The binder covers a surface of an Mss4-like protein from Agaricales that is built mostly from loops, with exposed backbone, scattered charges and a small hydrophobic patch on a helix.

Target sequence: MDLTNHDETQGQDLHGQLGASLWDALKAAPRSRPLSRKLSTFAGGITEVTVIDDQQPGRSVNKYDLLCPRSECGSIILKSGVGAWVERESVQLEPADSPRHPLLPALPDPPQTTNWWLVTPSPMSFENIGFTHAVTSMGNTTEQMKLLACAECEVGPLGWCMVGGTEFWVACERVAYHL

Starting 64-residue minibinder: QKVELEEPSKEEIEELEKAYPELVELARLKIPIPFSEFVKAMKGKDLDNDTAEKLLNIDIKNRR

Here is the predicted structure of the unmutated complex.
Amino acid sequence: MDLTNHDETQGQDLHGQLGASLWDALKAAPRSRPLSRKLSTFAGGITEVTVIDDQQPGRSVNKYDLLCPRSECGSIILKSGVGAWVERESVQLEPADSPRHPLLPALPDPPQTTNWWLVTPSPMSFENIGFTHAVTSMGNTTEQMKLLACAECEVGPLGWCMVGGTEFWVACERVAYHL
Amino acid sequence: QKVELEEPSKEEIEELEKAYPELVELARLKIPIPFSEFVKAMKGKDLDNDTAEKLLNIDIKNRR
């Protein structure tokens, strides 16, 4: 089902009573939207979406704004330069039996590593993020964590954080990049 | 696949309203403001992360 027509139903139309011909023109207009990509489409991988932070040598940060992976949403999750690239042990965010949503690539099983955007020290560093209730981590010895999702459309899990912690981990594979 | 984002409890919202009434009012606007404006208002307060996370989740259904 195509939900790219956004967010509202009948009462949410461009309610200025747009005529059918205006709607046809809007749908027919060329769309030059090379504005976002998934990590898997970068031939050079993670290094194409990182840049060295001039203010903190030895720290690499997200080169591009991070967007909600759902194309119909596309809300900005995090501005460029805010998330630190860290490769560390993966964390499984879904129960092992759950079907994985097609928009969200599977993450490797621990102890394999994967790439994360580390956001610190506050959730206010995000442009858009929501938090689940606390859950018990499945492959992790940590007691409780919260999962991160797009607050606009609730797609997730995009990442995780510890309850009470200052580190917010976003999976590099689970966001889109705004070129 | 959606996750279930958890809105603060009634008691938590009452405490937030007492401590940060303007932020709770902003979180509940019937016409949503951009997150950047809400975050900007939150940055004007000395919030711990738990409080910030709760405020970000208030009335999340209005953001669908």
């Amino acid at each position: 089902m195509d939900l790219t027509n956004h967010d509202e139903t009948q009462g949410q139309d461009l309610h200025g009573q747009l005529g059918a011909s205006l709607w046809d023109a809007l749908k027919a207009a060329p769309r030059s939207r090379p504005l976002s990509r998934k990590l898997s489409t970068f031939a050079g991988g993670i290094t194409e979406v990182t840049v060295i932070d001039d203010q903190q040598p030895g720290r690499s940060v997200n080169k591009y704004d991070l967007l909600c992976p759902r194309s119909e949403c596309g809300s900005i999750i995090l501005k460029s330069g805010v998330g630190a690239w860290v490769e560390r042990e993966s964390v499984q965010l879904e129960p092992a039996d759950s079907p994985r949503h097609p928009l969200l690539p599977a993450l490797p099983d621990p102890p394999q590593t994967t790439n994360w955007w580390l956001v610190t020290p506050s959730p206010m560093s995000f442009e858009n993020i929501g938090f689940t209730h606390a859950v018990t981590s499945m492959g992790n010895t940590t007691e409780q964590m919260k999962l991160l999702a797009c607050a606009e459309c609730e797609v997730g899990p995009l990442g995780w954080c510890m309850v009470g912690g200052t580190e917010f981990w976003v999976a590099c594979e689970r966001v889109a990049y705004h070129l | 696949q959606k996750v279930e984002l958890e809105e603060p409890s009634k008691e938590e919202i009452e405490e937030l309203e007492k401590a940060y009434p303007e932020l709770v009012e902003l979180a509940r606007l019937k016409i949503p403001i951009p997150f950047s404006e809400f975050v900007k208002a939150m940055k004007g307060k000395d919030l711990d992360n738990d409080t910030a996370e709760k405020l970000l989740n208030i009335d999340i259904k209005n953001r669908r």

Every structure and binding effect here is computed, not measured. Each variant alters the best binder so far, called the template. Changed residues are always the binder's, and the partners they touch are the target's.

## Variant 1

Q: Phe35 touches Glu127, Asn128 and Ala151, and Lys43 touches Met124. With tryptophan in place of Phe35 and methionine in place of Lys43, does predicted binding improve or regress?

A: Neither; it is about level, and the template stays. The binder shifts, Trp35 only grazes Glu127, and Met43 has no steady partner. Binder Leu56 reaches Met124, perhaps compensating.

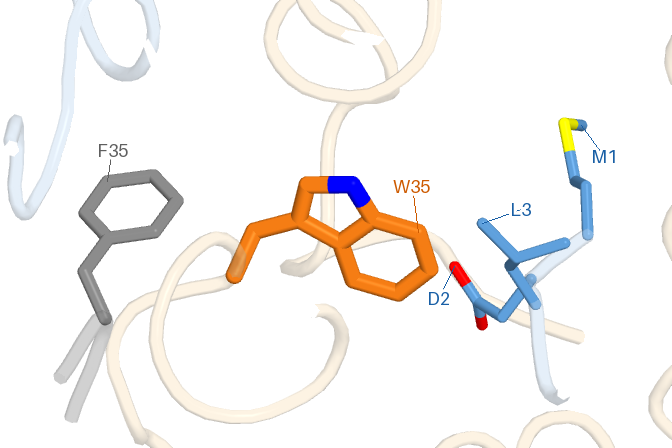
Tryptophan (orange) in place of Phe35 (gray), with the old binder overlaid on the new pose and target Met1, Asp2 and Leu3 in blue. Throughout, dashed lines are the polar contacts of just the one model drawn; the text follows the consensus of the predictions, so the two can differ.

## Variant 2

Q: Ala52 touches Met124, and Arg63 grazes Ala151. Is phenylalanine in place of Ala52, with methionine in place of Arg63, better, worse or the same?

A: About the same in predicted binding, so neither is kept. Phe52 spans Pro123 and Met124, but binder Met42 loses Met124, possibly an even trade.

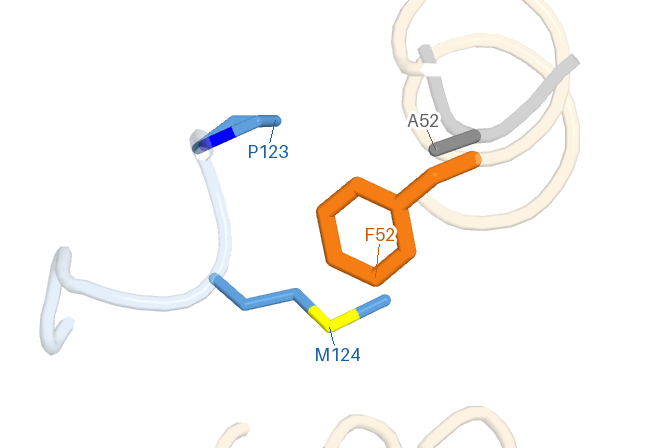
Phenylalanine in place of Ala52, overlaid by target Pro123 and Met124.

## Variant 3

Q: Phe35 meets Glu127, Asn128 and Ala151, and Met42 meets Met124. Should tyrosine in place of Phe35 and leucine in place of Met42 go into affinity maturation?

A: Yes; predicted binding improves, and this becomes the template. Tyr35 keeps Glu127, and Leu42 keeps Met124. Binder Glu6 and Asp50 gain salt bridges to Lys146, which may help, though neither change is tested alone.

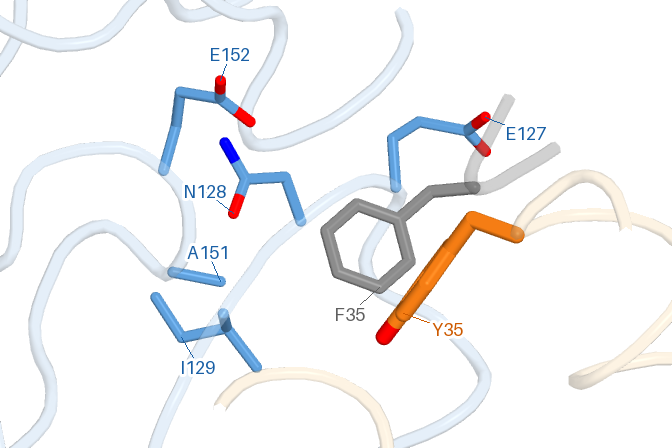
Tyrosine in place of Phe35, by target Glu127, Asn128 and Ala151.

## Variant 4

Q: Leu42 touches Met124; Glu53 rests against Pro123 and Phe131 and pairs with Lys146. Before we order phenylalanine in place of Leu42 and aspartate in place of Glu53, do they hurt?

A: Yes, predicted binding suffers badly, and both are dropped. The binder cannot be placed reliably. Aspartate may be too short for glutamate's contacts, although Phe42 could contribute.

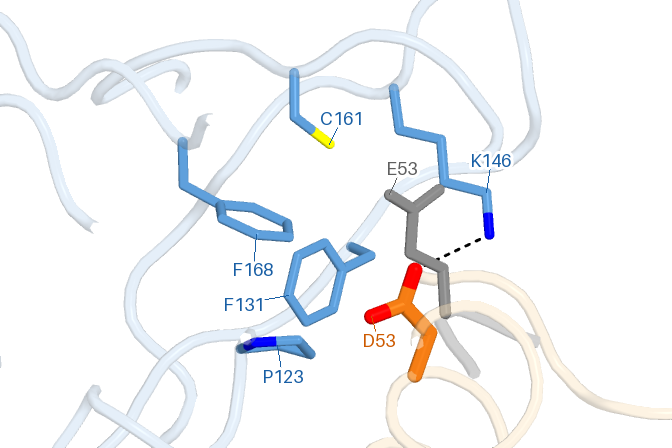
Aspartate in place of Glu53, by target Pro123, Phe131 and Lys146.

## Variant 5

Q: Glu6 bonds backbone to backbone with Phe131, touches His133 and pairs with Lys146; Lys43 touches Met124. What is the net effect of leucine in place of Glu6 and methionine in place of Lys43?

A: A predicted loss, so the template stays. Leu6 keeps all but the salt bridge, Met43 leaves Met124, and binder Arg64 loses Glu154. The binder shifts, which may matter more than any single contact.

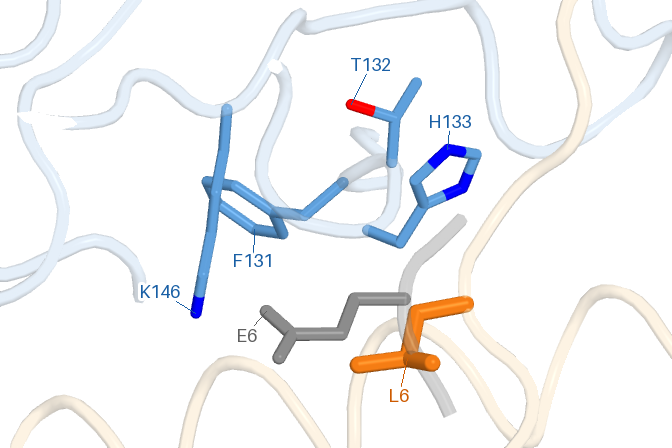
Leucine in place of Glu6, by target Phe131, His133 and Lys146.

## Variant 6

Q: Glu6 meets Phe131, His133 and Lys146, and Tyr35 meets Glu127. Is tyrosine in place of Glu6, with phenylalanine in place of Tyr35, an improvement or a regression?

A: Neither; it is predicted to perform on par and is not kept. Tyr6 loses the salt bridge but adds Thr132, while Phe35 regains Asn128 and Ala151. Gains and losses may cancel.

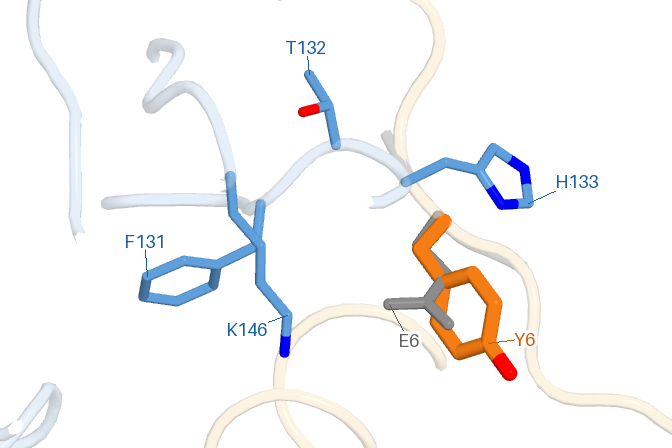
Tyrosine in place of Glu6, by target Thr132, His133 and Lys146.

## Variant 7

Q: Leu42 and Lys43 both touch Met124. Is phenylalanine in place of Leu42, with valine in place of Lys43, better, worse or the same?

A: About the same by prediction, so the template stays. The binder moves: Phe42 meets Leu14, and binder Leu47 takes over Met124. Tolerance of Phe42 here points toward Asp53 as the trouble in variant 4.

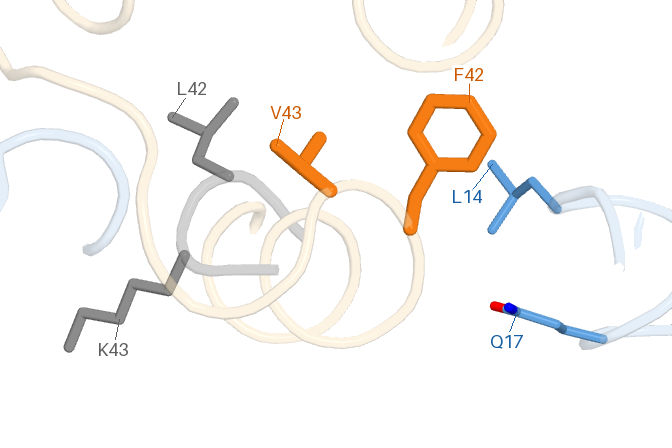
Phenylalanine and valine in place of Leu42 and Lys43, overlaid by target Leu14 and Gln17.

## Variant 8

Q: Asn49 touches Pro123 and hydrogen-bonds to the backbone of Pro121 and Gly165; Glu53 meets Pro123, Phe131 and Lys146. Should aspartate in place of Asn49 and isoleucine in place of Glu53 go forward?

A: No; predicted binding falls sharply. The nonpolar contacts survive, but those hydrogen bonds vanish, as do the salt bridges from binder positions 50 and 53 to Lys146. Aspartate's side chain cannot donate hydrogen bonds and isoleucine has no charge, so either could be responsible.

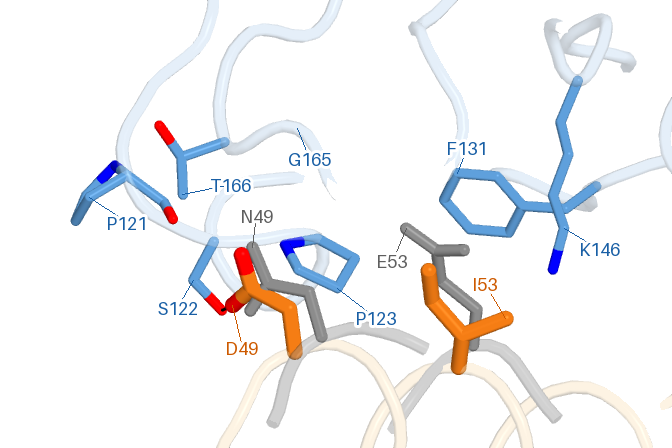
Aspartate and isoleucine in place of Asn49 and Glu53, by target Pro121, Pro123, Lys146 and Gly165.

## Variant 9

Q: Asn49 meets Pro121, Pro123 and Gly165, and Arg64 pairs with Glu154. Before we order phenylalanine in place of Asn49 and tyrosine in place of Arg64, do they hurt?

A: Yes, modelled binding suffers greatly, and both are dropped. No dependable pose emerges. Losing Asn49's small, hydrogen-bonding amide is a plausible cause, though losing Arg64's charge may contribute.

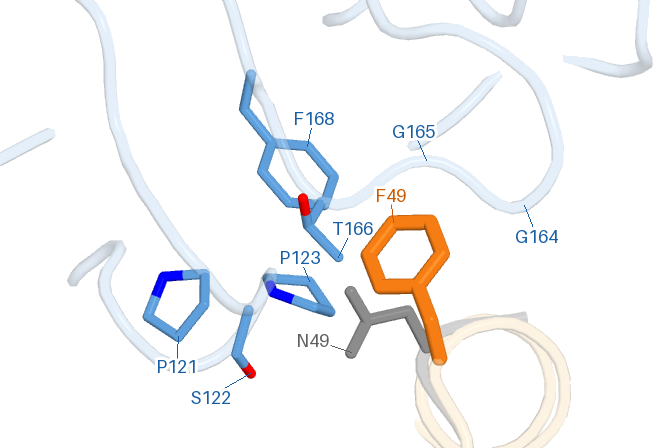
Phenylalanine in place of Asn49, overlaid on the earlier pose by target Pro121, Pro123 and Gly165.

## Variant 10

Q: Gln1 grazes Pro99, and Asn57 hydrogen-bonds to the backbone of Phe131. What is the net effect of methionine in place of Gln1 and leucine in place of Asn57?

A: A large predicted loss, so the template stays. Binder Met1 settles against His101 and Pro102, but Leu57 only brushes Phe131. Leucine cannot replace the amide's hydrogen bond, which probably outweighs the gain.

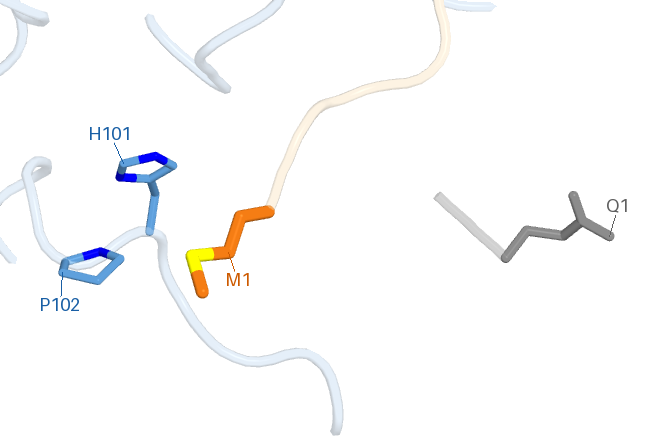
Methionine in place of Gln1, overlaid by target His101 and Pro102.

## Variant 11

Q: Lys2 has no steady partner, and Glu6 meets Phe131, His133 and Lys146. Is glycine in place of Lys2, with tyrosine in place of Glu6, an improvement or a regression?

A: A large predicted improvement, and the new template. Gly2 grazes Glu154, Tyr6 retains Phe131 and His133, and binder Lys43 bonds to the backbone of Phe126. Tyr6 brings no net gain in variant 6, so glycine's flexibility or the retained Tyr35 may matter.

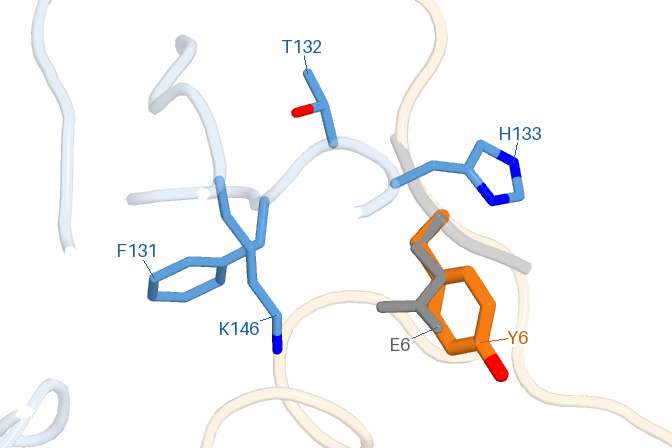
Tyrosine in place of Glu6, by target Phe131, Thr132 and His133.

## Variant 12

Q: Val3 nestles against Thr132, Gly156 and Pro157 and bonds backbone to backbone with Glu154, which Lys61 grazes. Is isoleucine in place of Val3, with leucine in place of Lys61, better, worse or the same?

A: Worse in predicted binding, so neither is kept. Ile3 adds Leu147, while Leu61 finds no steady partner. Removing a positive charge near acidic Glu154 may be the cost.

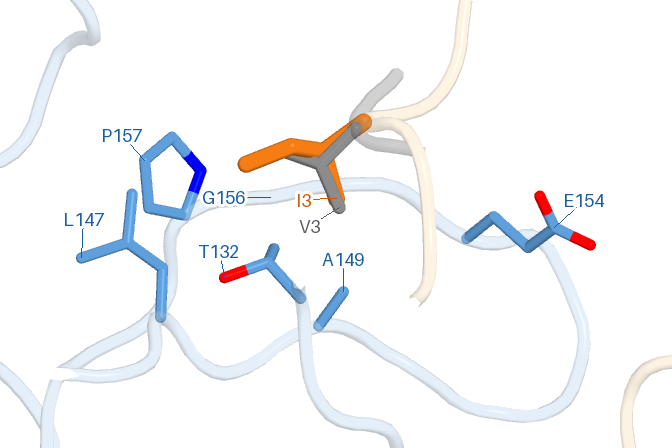
Isoleucine in place of Val3, by target Thr132, Leu147 and Pro157.

## Variant 13

Q: Neither Lys45 nor Asp59 steadily touches the target. Should tyrosine in place of Lys45 and histidine in place of Asp59 go into affinity maturation?

A: Yes; predicted binding rises, and this becomes the template. The binder shifts, bringing its Val39 and Lys43 against Met124. Neither new residue has a steady partner, so their contacts do not explain the gain.

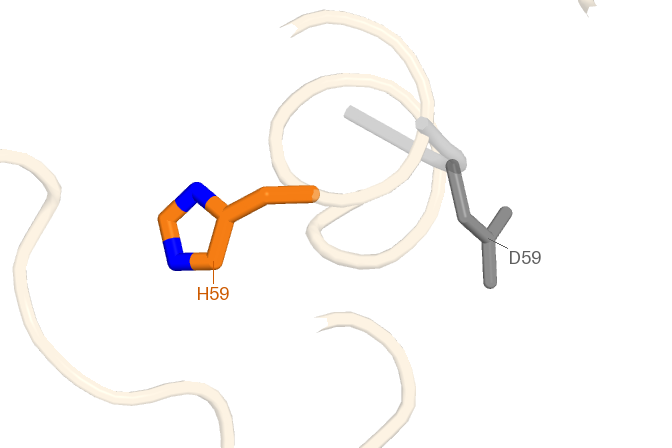
Histidine in place of Asp59, overlaid with no target residue near enough to draw.

## Variant 14

Q: Val3 meets Thr132, Glu154, Gly156 and Pro157, while Leu29 has no steady partner. Before we order isoleucine in place of Val3 and alanine in place of Leu29, do they hurt?

A: No, they are predicted to be essentially neutral, and the template stays. Ile3 again reaches Leu147, apparently to little benefit.

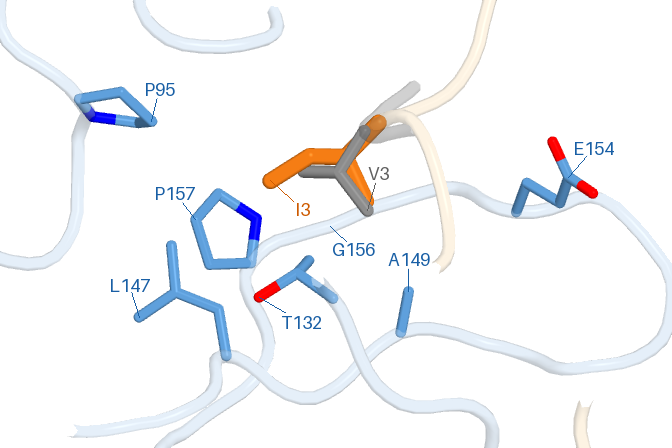
Isoleucine in place of Val3, by target Thr132, Leu147 and Glu154.

## Variant 15

Q: Val3 has those same partners, and Asp46 has no steady one. What is the net effect of isoleucine in place of Val3 and proline in place of Asp46?

A: Essentially none is predicted, so neither is kept. Ile3 adds Leu147, and Pro46 makes no lasting contact. Isoleucine again seems tolerated, suggesting that Leu61 causes the loss in variant 12.

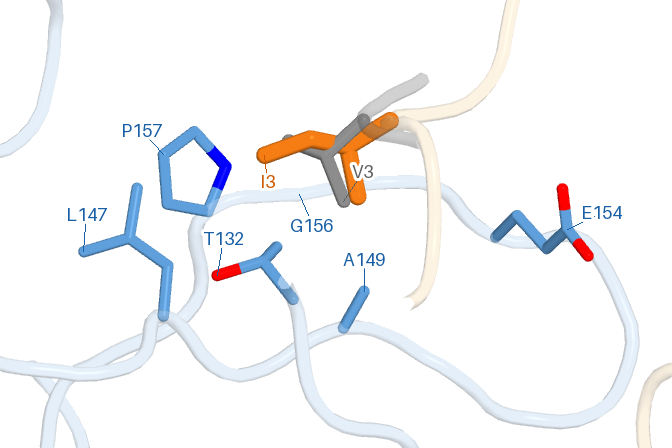
Isoleucine in place of Val3, by target Leu147, Gly156 and Pro157.

## What the target wants

The best design is variant 13, predicted to bind far better than the start, with a confidently modelled interface. It carries Gly2, Tyr6, Tyr35, Leu42, Tyr45 and His59.

Final sequence: QGVELYEPSKEEIEELEKAYPELVELARLKIPIPYSEFVKALKGYDLDNDTAEKLLNIHIKNRR

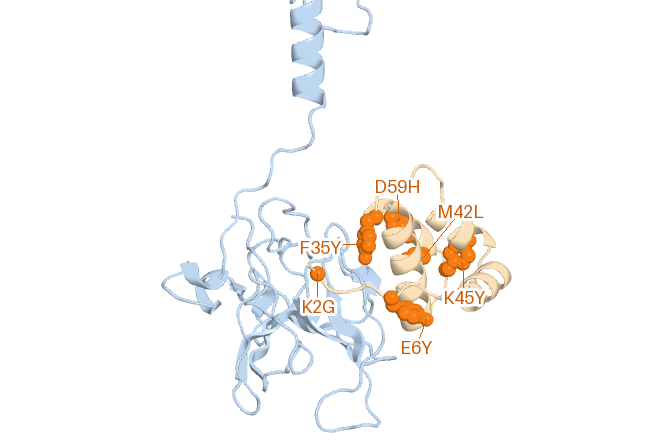
The final complex, with the target pale blue, the binder pale orange and changed side chains as orange spheres.

The predictions favor a binder helix with well-placed polar groups: Asn49 and Asn57 bonding to target backbone, Asp50 and Glu53 pairing with target Lys146, and Lys61 and Arg63 pairing with target Glu154 and Glu152. Binder Val39, Leu42 and Lys43 supply nonpolar surface around target Met124, while Tyr35 lies against target Glu127, Asn128 and Ala151 and bonds to the backbone of Ile129.

In the binder's opening loop, they favor Gly2 together with Tyr6, valine or isoleucine at position 3, and backbone pairing with target Phe131 and Glu154. They argue against leucine at binder position 61 and, above all, against replacing Asn49, Glu53 or Asn57: every large predicted loss involves one of these, though always alongside another change.